Variants of a nanobody against ribosomal protein uL24

The target is large ribosomal subunit protein uL24: MESGKLLKTKIRVGDNVVVISGASAGKRGKVLAINKEKGRVVVEGVNKRDKYLRPSQANPQGGKVNIEFPIHISNVMYFCDRCKKGTRIGIQVKDNNKTRVCKGCGKSIDK

The starting nanobody, numbered sequentially rather than by an antibody scheme: EVQLVESGGGLVKPGGSLRLSCAASGFTFFFYRMAWFRQAPGKEREFVSAIDRYGSTTYADSVKGRFTISRDNAKNSLYLQMNSLRAEDTAVYYCAAGIVFLEDIYDPRDWAYWGQGTLVTVSS

Here is the predicted structure of the unmutated complex.
């Protein structure tokens, strides 16, 4: 039961992240999707490749699109615009509510 | 630069109809799942309807049978036809876009792109 643990992450869709390793290292972008089962993330402007789509009712022409493909979530960190770098995410608990904060500066990440 | 711009909101009597539009730009529209959410004053944003890139639709129970979501990939546009409107449909309606991989379409936090909203008021 324990050999295939789900990836735990504090990163959420909409976060600004920086790629810290791999072919796309140094690139920054918004998280578009997270697959916690496979430990993968899609980041705007990162790892763009061609995908060939078959025609369908919603897209009768089909064709080639250039889109972001998933990367391993271990290759990204939250990017703090105040710290100007990748940082770790902390959790602040107040009145039984959890909010995410930047561990570099303490700024709240959540609204 | 991604933009979602809603239009078509307004004042309408109960039982009336209204058609919302969302013009999208700055991303590959037909690849994305699209949705409408709404937020009444003092309430949390709630799911209304979604349509995937293949045209498969999902509706909240409260709007099923009255609202119809559609998309026009050639015009990069999303639509919501709202019929048999009720006072409880009064809200700001938001257009949202997310990646095809979404598993939980009901949670606003899982959608990456949002419009600014259009107000719908259903009143006598």
């Amino acid at each position: 039961m324990e050999s295939g643990k789900l990836l735990k992450t504090k990163i959420r869709v909409g976060d600004n992240v920086v790629v810290i390793s791999g072919a796309s290292a140094g690139k920054r972008g918004k998280v578009l999707a997270i697959n916690k089962e496979k430990g993968r993330v899609v980041v705007e402007g990162v790892n763009k490749r061609d995908k060939y789509l078959r025609p369908s009712q919603a897209n009768p022409q089909g064709g080639k699109v250039n889109i972001e493909f998933p990367i391993h979530i271990s290759n990204v960190m939250y990017f703090c615009d105040r710290c100007k770098k990748g940082t770790r995410i902390g959790i602040q608990v107040k009145d039984n509510n959890k909010t995410r904060v930047c561990k570099g500066c303490g700024k709240s990440i959540d609204k | 630069e991604v933009q979602l711009v809603e239009s078509g909101g307004g004042l309408v009597k109960p039982g009336g109809s209204l058609r919302l539009s969302c013009a999208a730009s700055g991303f590959t529209f037909f690849f994305y799942r699209m949705a409408w959410f709404r937020q009444a004053p003092g309430k949390e944003r709630e799911f209304v309807s979604a349509i995937d890139r293949y045209g498969s639709t999902t509706y909240a129970d409260s709007v099923k049978g009255r609202f119809t979501i559609s998309r026009d990939n050639a015009k990069n546009s999303l639509y919501l036809q709202m019929n048999s409107l009720r006072a409880e449909d009064t809200a700001v309606y938001y257009c949202a876009a997310g990646i095809v991989f979404l598993e939980d379409i009901y949670d606003p936090r899982d959608w990456a792109y949002w419009g600014q909203g259009t107000l719908v008021t259903v009143s006598s």

Every structure and binding outcome here is a computed prediction, and none has been measured.

1. Does the nanobody's F31G variant bind the target less or more avidly than the starting design? Prediction: Far less avidly. In the binder's CDR1, F31 rests against target K51 and I67. Glycine removes the ring and loosens the backbone, and either may explain why the variant finds no reliable position on the target. The starting design remains the current lead.

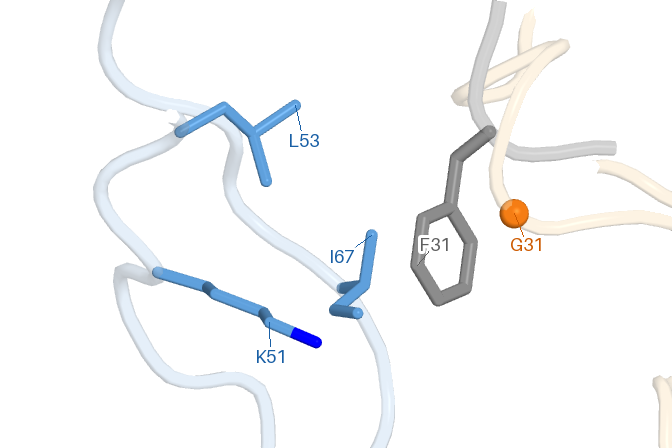
F31G beside target K51, L53 and I67, with the old side chain gray, the new residue orange and target residues blue. These views use one predicted model apiece and draw its polar contacts as dashes; the text follows the consensus of the predictions, so the two can differ.

2. What consequence do Y32L and Y113F have for binding? Prediction: Binding becomes much weaker. Binder Y32 only grazes target L32 and E68, while Y113, in CDR3, lies against target L32 and hydrogen-bonds to E44. Phenylalanine lacks the hydroxyl for that bond, a plausible cost, but the variant cannot be placed with confidence and either edit could be responsible.

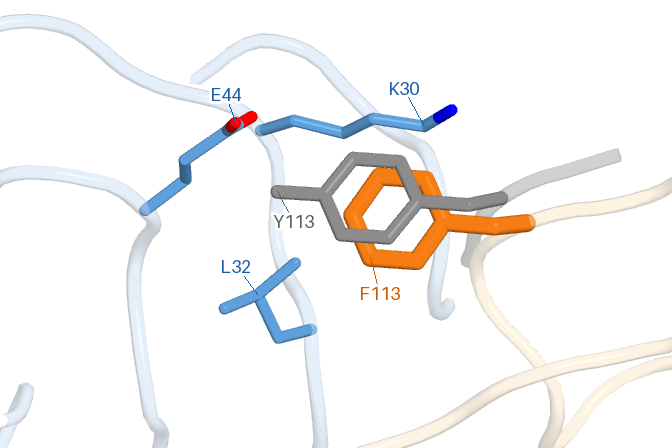
Y113F with target K30, L32 and E44.

3. Do F30E and R53L together favour or disfavour binding? Prediction: They favour it. In CDR2, binder R53 holds a positive charge near target K51; leucine removes that charge and settles against the target's own L53. Binder F30 lies on target L53, N59 and V65, whereas glutamate only brushes N59. Meanwhile binder F31 shifts from target K51 to L53 and V65, and binder V100 meets K51. Relief of repulsion may contribute, though neither edit is tested alone. Both enter the current lead.

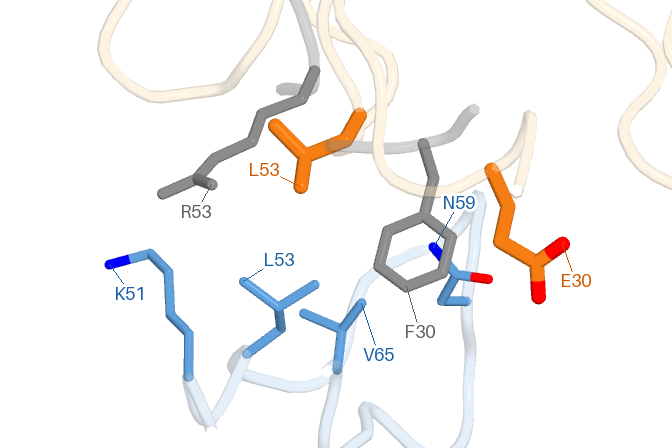
R53L and F30E with target K51, L53, N59 and V65.

4. Is the F31M variant a less or more avid binder than the current lead? Prediction: Less avid. Methionine touches target L53 and V65 just as phenylalanine does, so the contacts do not explain the loss. The binder keeps F31.

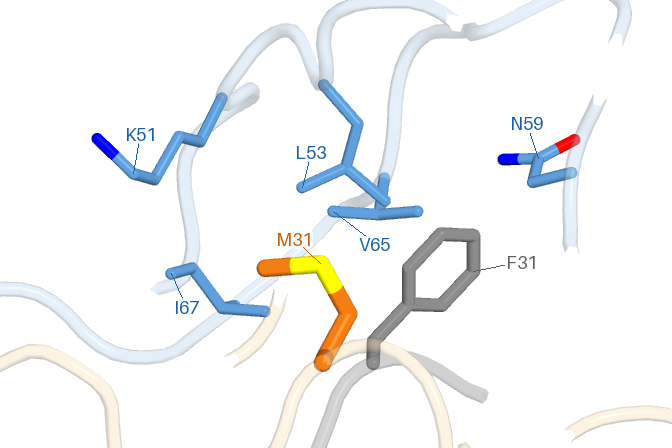
F31M among target K51, L53, N59, V65 and I67.

5. What happens to binding with F31N and Y54G? Prediction: It becomes stronger. Binder residue 31 moves from target L53 and V65 to V65 and I67. In CDR2, Y54 leans on target R54 and S56, while glycine only skims S56 and A58. Smaller residues may let the loops sit more comfortably, but the credit cannot be divided. Both edits are carried forward.

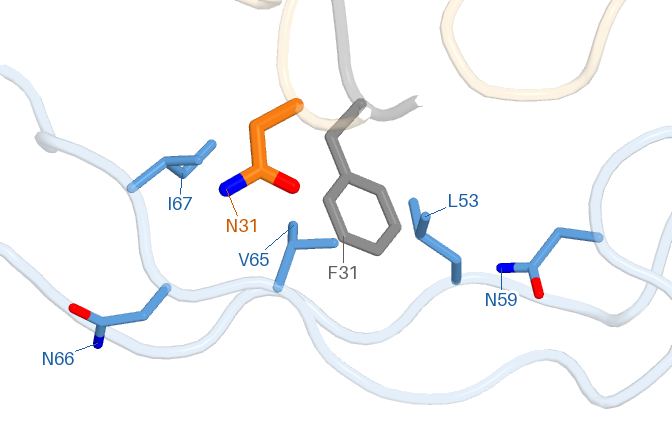
F31N near target L53, V65, N66 and I67.

6. Does I99T favour or disfavour binding? Prediction: It favours binding. In CDR3, I99 contacts target L32, A33 and V42. Threonine keeps L32 and A33, and elsewhere binder N31 gains a hydrogen bond to the backbone of target N66. A smaller side chain that is still branched may allow better seating against these strands. T99 joins the current lead.

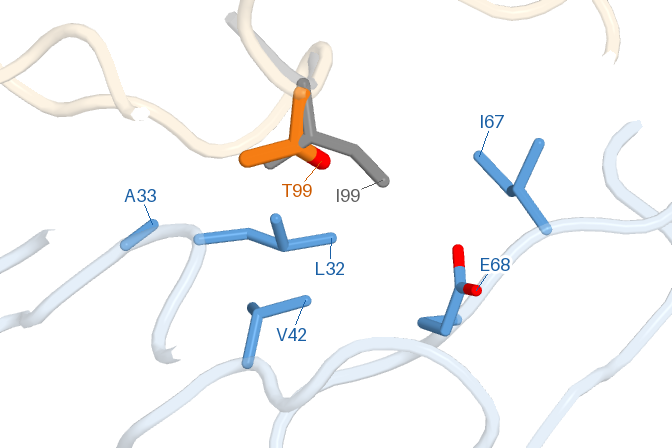
I99T with target L32, A33 and V42.

7. Does a variant with F101L and R109D bind less or more avidly? Prediction: Less avidly. Binder F101, in CDR3, covers a hydrophobic patch of target V42, I67, F69 and P70, of which leucine reaches only V42 and P70. Binder residue 109 grazes target V13 either way. Binder T99 also loses target A33, and binder E103 loses its hydrogen bond to target N35. Poorer coverage of the patch is a plausible cause, though R109D may share the blame.

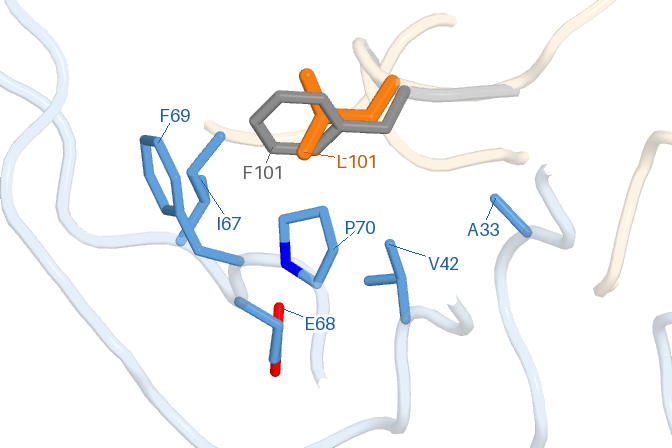
F101L with target V42, I67, F69 and P70.

8. What consequence do T99S and V100I have? Prediction: Essentially none; binding is about unchanged. Serine keeps target L32 but gives up A33, while isoleucine adds target I67 to the existing contact with K51. The backbone of binder G54 also gains a hydrogen bond to target S56. Losses and gains may cancel, and the current lead stands.

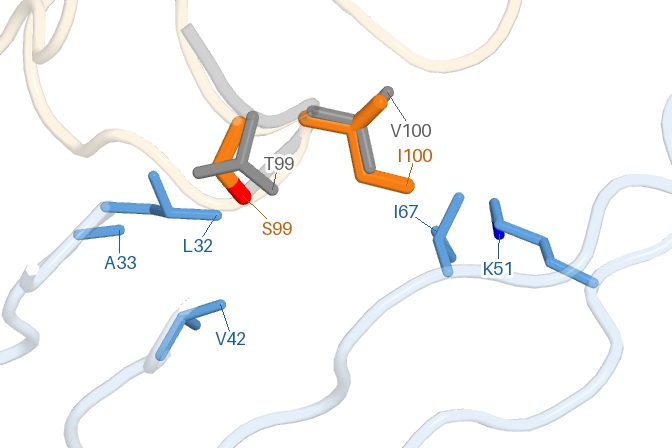
T99S and V100I with target L32, A33, K51 and I67.

9. Are F101Y and W111Y favourable or unfavourable to binding? Prediction: Unfavourable. Binder Y101 retains target V42, F69 and P70 but loses I67, and its hydroxyl may suit this nonpolar surface poorly. Binder residue 111 has only a glancing contact with target V13 in either form, although the tryptophan could help shape CDR3. Neither edit is kept.

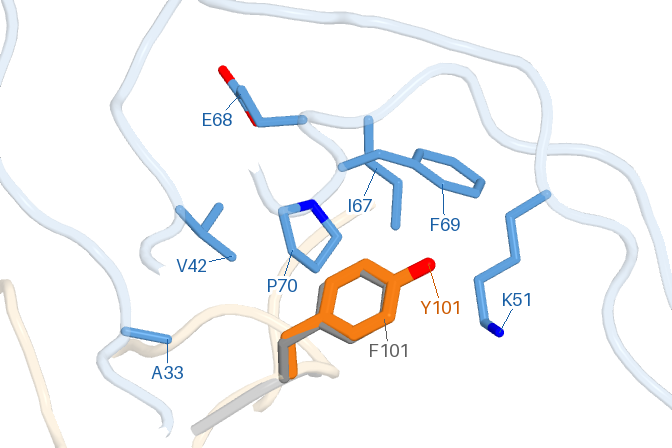
F101Y with target V42, I67, F69 and P70.

10. With L53R and L102A, does the nanobody bind less or more avidly? Prediction: Far less avidly. Arginine lies against target L53 and V65 as the binder's leucine does, and binder residue 102 still just brushes target A33. These contacts leave the drop unexplained. A charge on a nonpolar surface may be costly, or CDR3 may need L102 for support.

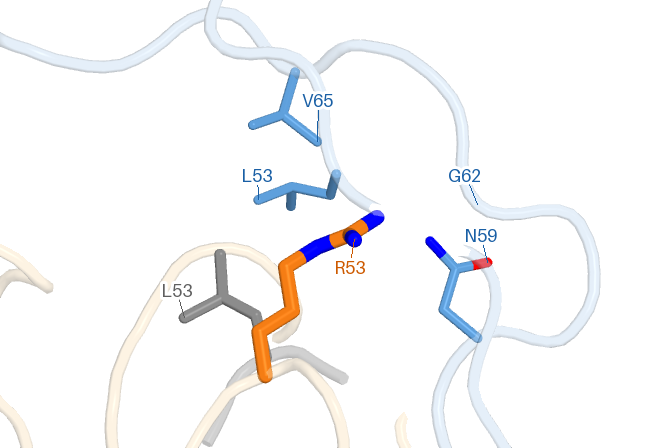
Binder L53R with target L53, N59, G62 and V65.

11. What do Y32L and E103N do to binding? Prediction: They weaken it. Binder residue 32 loses its light touch on target L32 and E68. Binder E103 rests on target N35 and hydrogen-bonds to it, whereas the shorter asparagine scarcely reaches I34 and N35. Either loss could matter, and both edits are set aside.

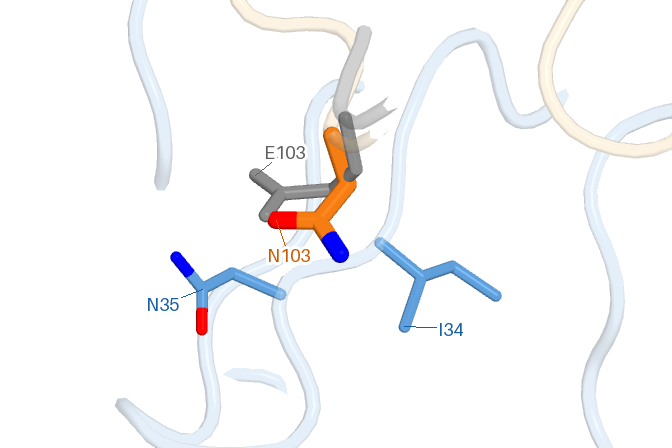
E103N beside target I34 and N35.

12. Do T99H and E103Q favour or disfavour binding? Prediction: They do neither. Histidine leaves target A33, spreads across L32, V42, I67 and E68, and hydrogen-bonds to the side chain and backbone of E68. Binder V100 also reaches target I67. However, glutamine sits against target I34 and N35 without the hydrogen bond, and binder N31 loses its bond to target N66. The trade appears even, so the current lead stays.

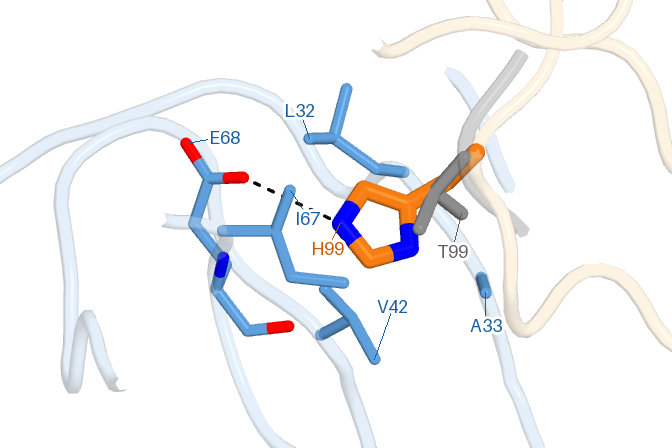
T99H with target L32, V42, I67 and E68.

13. Does the G54T variant bind less or more avidly than the current lead? Prediction: About equally avidly. Glycine skims target A58 and N59, and threonine adds only a faint contact with target L53. This CDR2 position seems to have room to spare. The binder keeps G54.

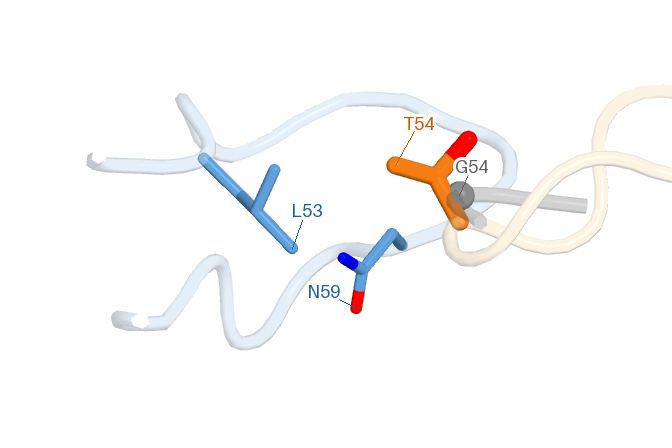
G54T near target L53 and N59.

14. What consequence does Y32D have for binding? Prediction: Binding becomes much weaker. No dependable bound arrangement emerges, even though binder Y32 only grazes target L32 and E68. This lone edit shows that a position with little contact can matter greatly. The ring may brace the binder's loops, and aspartate may also be repelled by target E68.

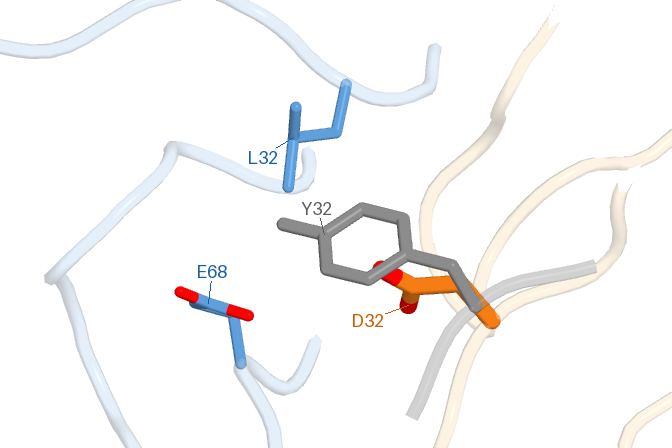
Y32D, laid onto the earlier design's pose, with target L32 and E68.

15. Does pairing N31L with Y32E favour or disfavour binding? Prediction: It strongly disfavours binding. Binder N31 nestles against target V65 and I67 and hydrogen-bonds to the N66 backbone, a bond that a leucine side chain cannot make. Y32E again swaps the ring for an acid near target E68. Both explanations are tentative, since the variant has no trustworthy placement.

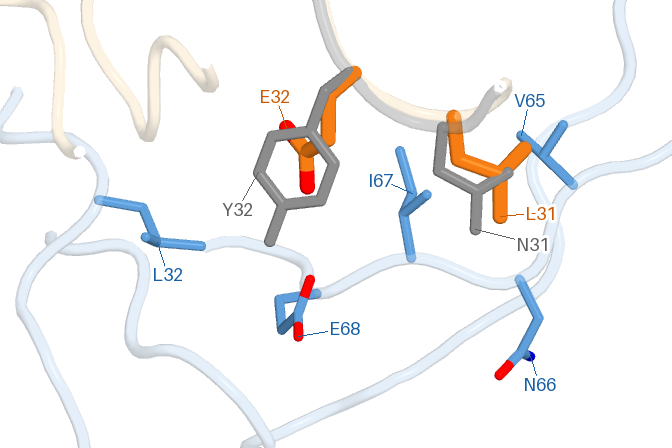
N31L and Y32E, laid onto the earlier design's pose, with target L32, V65, N66, I67 and E68.

16. Is binding less or more avid with G54E and E103Q? Prediction: About equally avid. Where glycine hardly meets the target, glutamate lies on target L53, forms a salt bridge with target R54 and hydrogen-bonds to that residue's backbone. Its own backbone bonds to target S56. Binder Q103 again contacts target I34 and N35 without a hydrogen bond. The edits may offset each other, or the new loop contacts may be worth little. Neither is adopted.

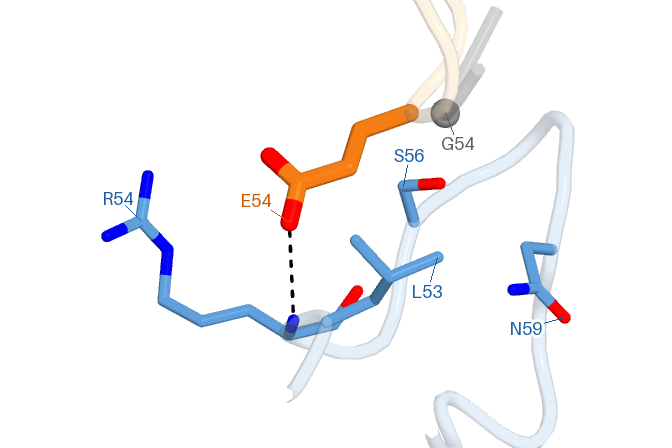
G54E with target L53, R54, S56 and N59.

17. What follows for binding from N31L and T99E? Prediction: It becomes much weaker. Leucine again cannot bond to the backbone of target N66, and glutamate brings a charge to where threonine meets the nonpolar target L32 and A33. The variant cannot be reliably positioned. Both variants containing N31L fare badly, but neither isolates it.

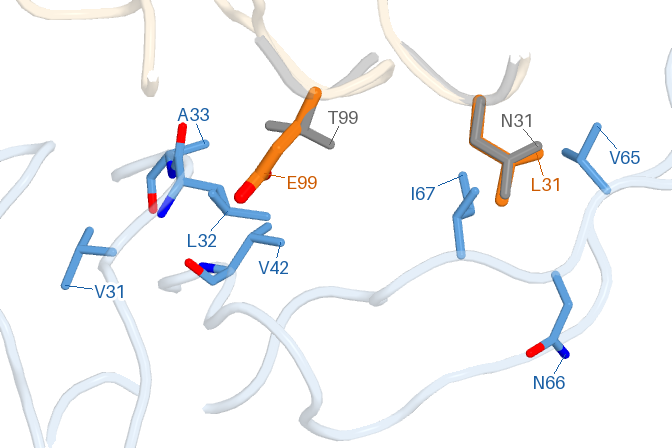
T99E and N31L, laid onto the earlier design's pose, with target L32, A33, V65, N66 and I67.

The best design overall is variant 6, carrying F30E, F31N, R53L, Y54G and I99T. It is predicted to bind far better than the starting design, and its interface is modelled with confidence.

Its sequence: EVQLVESGGGLVKPGGSLRLSCAASGFTFENYRMAWFRQAPGKEREFVSAIDLGGSTTYADSVKGRFTISRDNAKNSLYLQMNSLRAEDTAVYYCAAGTVFLEDIYDPRDWAYWGQGTLVTVSS

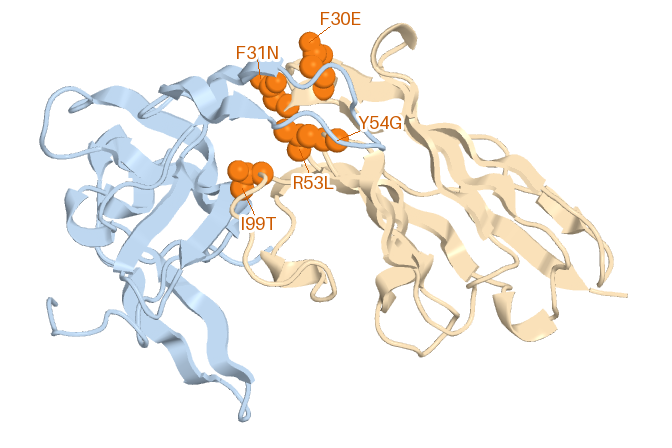
The final complex, with the target pale blue, the binder pale orange and side chains that differ from the start as orange spheres.

What, then, does this target want from a binder? In CDR3, the predictions favour phenylalanine at 101 over target V42, I67, F69 and P70, and threonine over isoleucine at 99, beside target L32 and A33. Binder V100 meets target K51, A112 and Y113 cover target L32, and the polar ends of binder E103 and Y113 bond to target N35 and E44 respectively.

In the other loops, they favour asparagine at 31, against target V65 and I67 and bonded to the N66 backbone, with tyrosine retained at 32 and leucine at 53 against target L53 and V65. Glycine suffices at binder position 54, and extra contacts there or at 99 bring no net predicted gain in the variants tried.

The predictions argue against glycine or methionine at binder position 31 and aspartate at 32. Less certainly, because the evidence comes from paired edits, they also discourage leucine at 31, leucine or glutamate at 32, arginine at 53, glutamate at 99, asparagine at 103, and replacing F101 or Y113.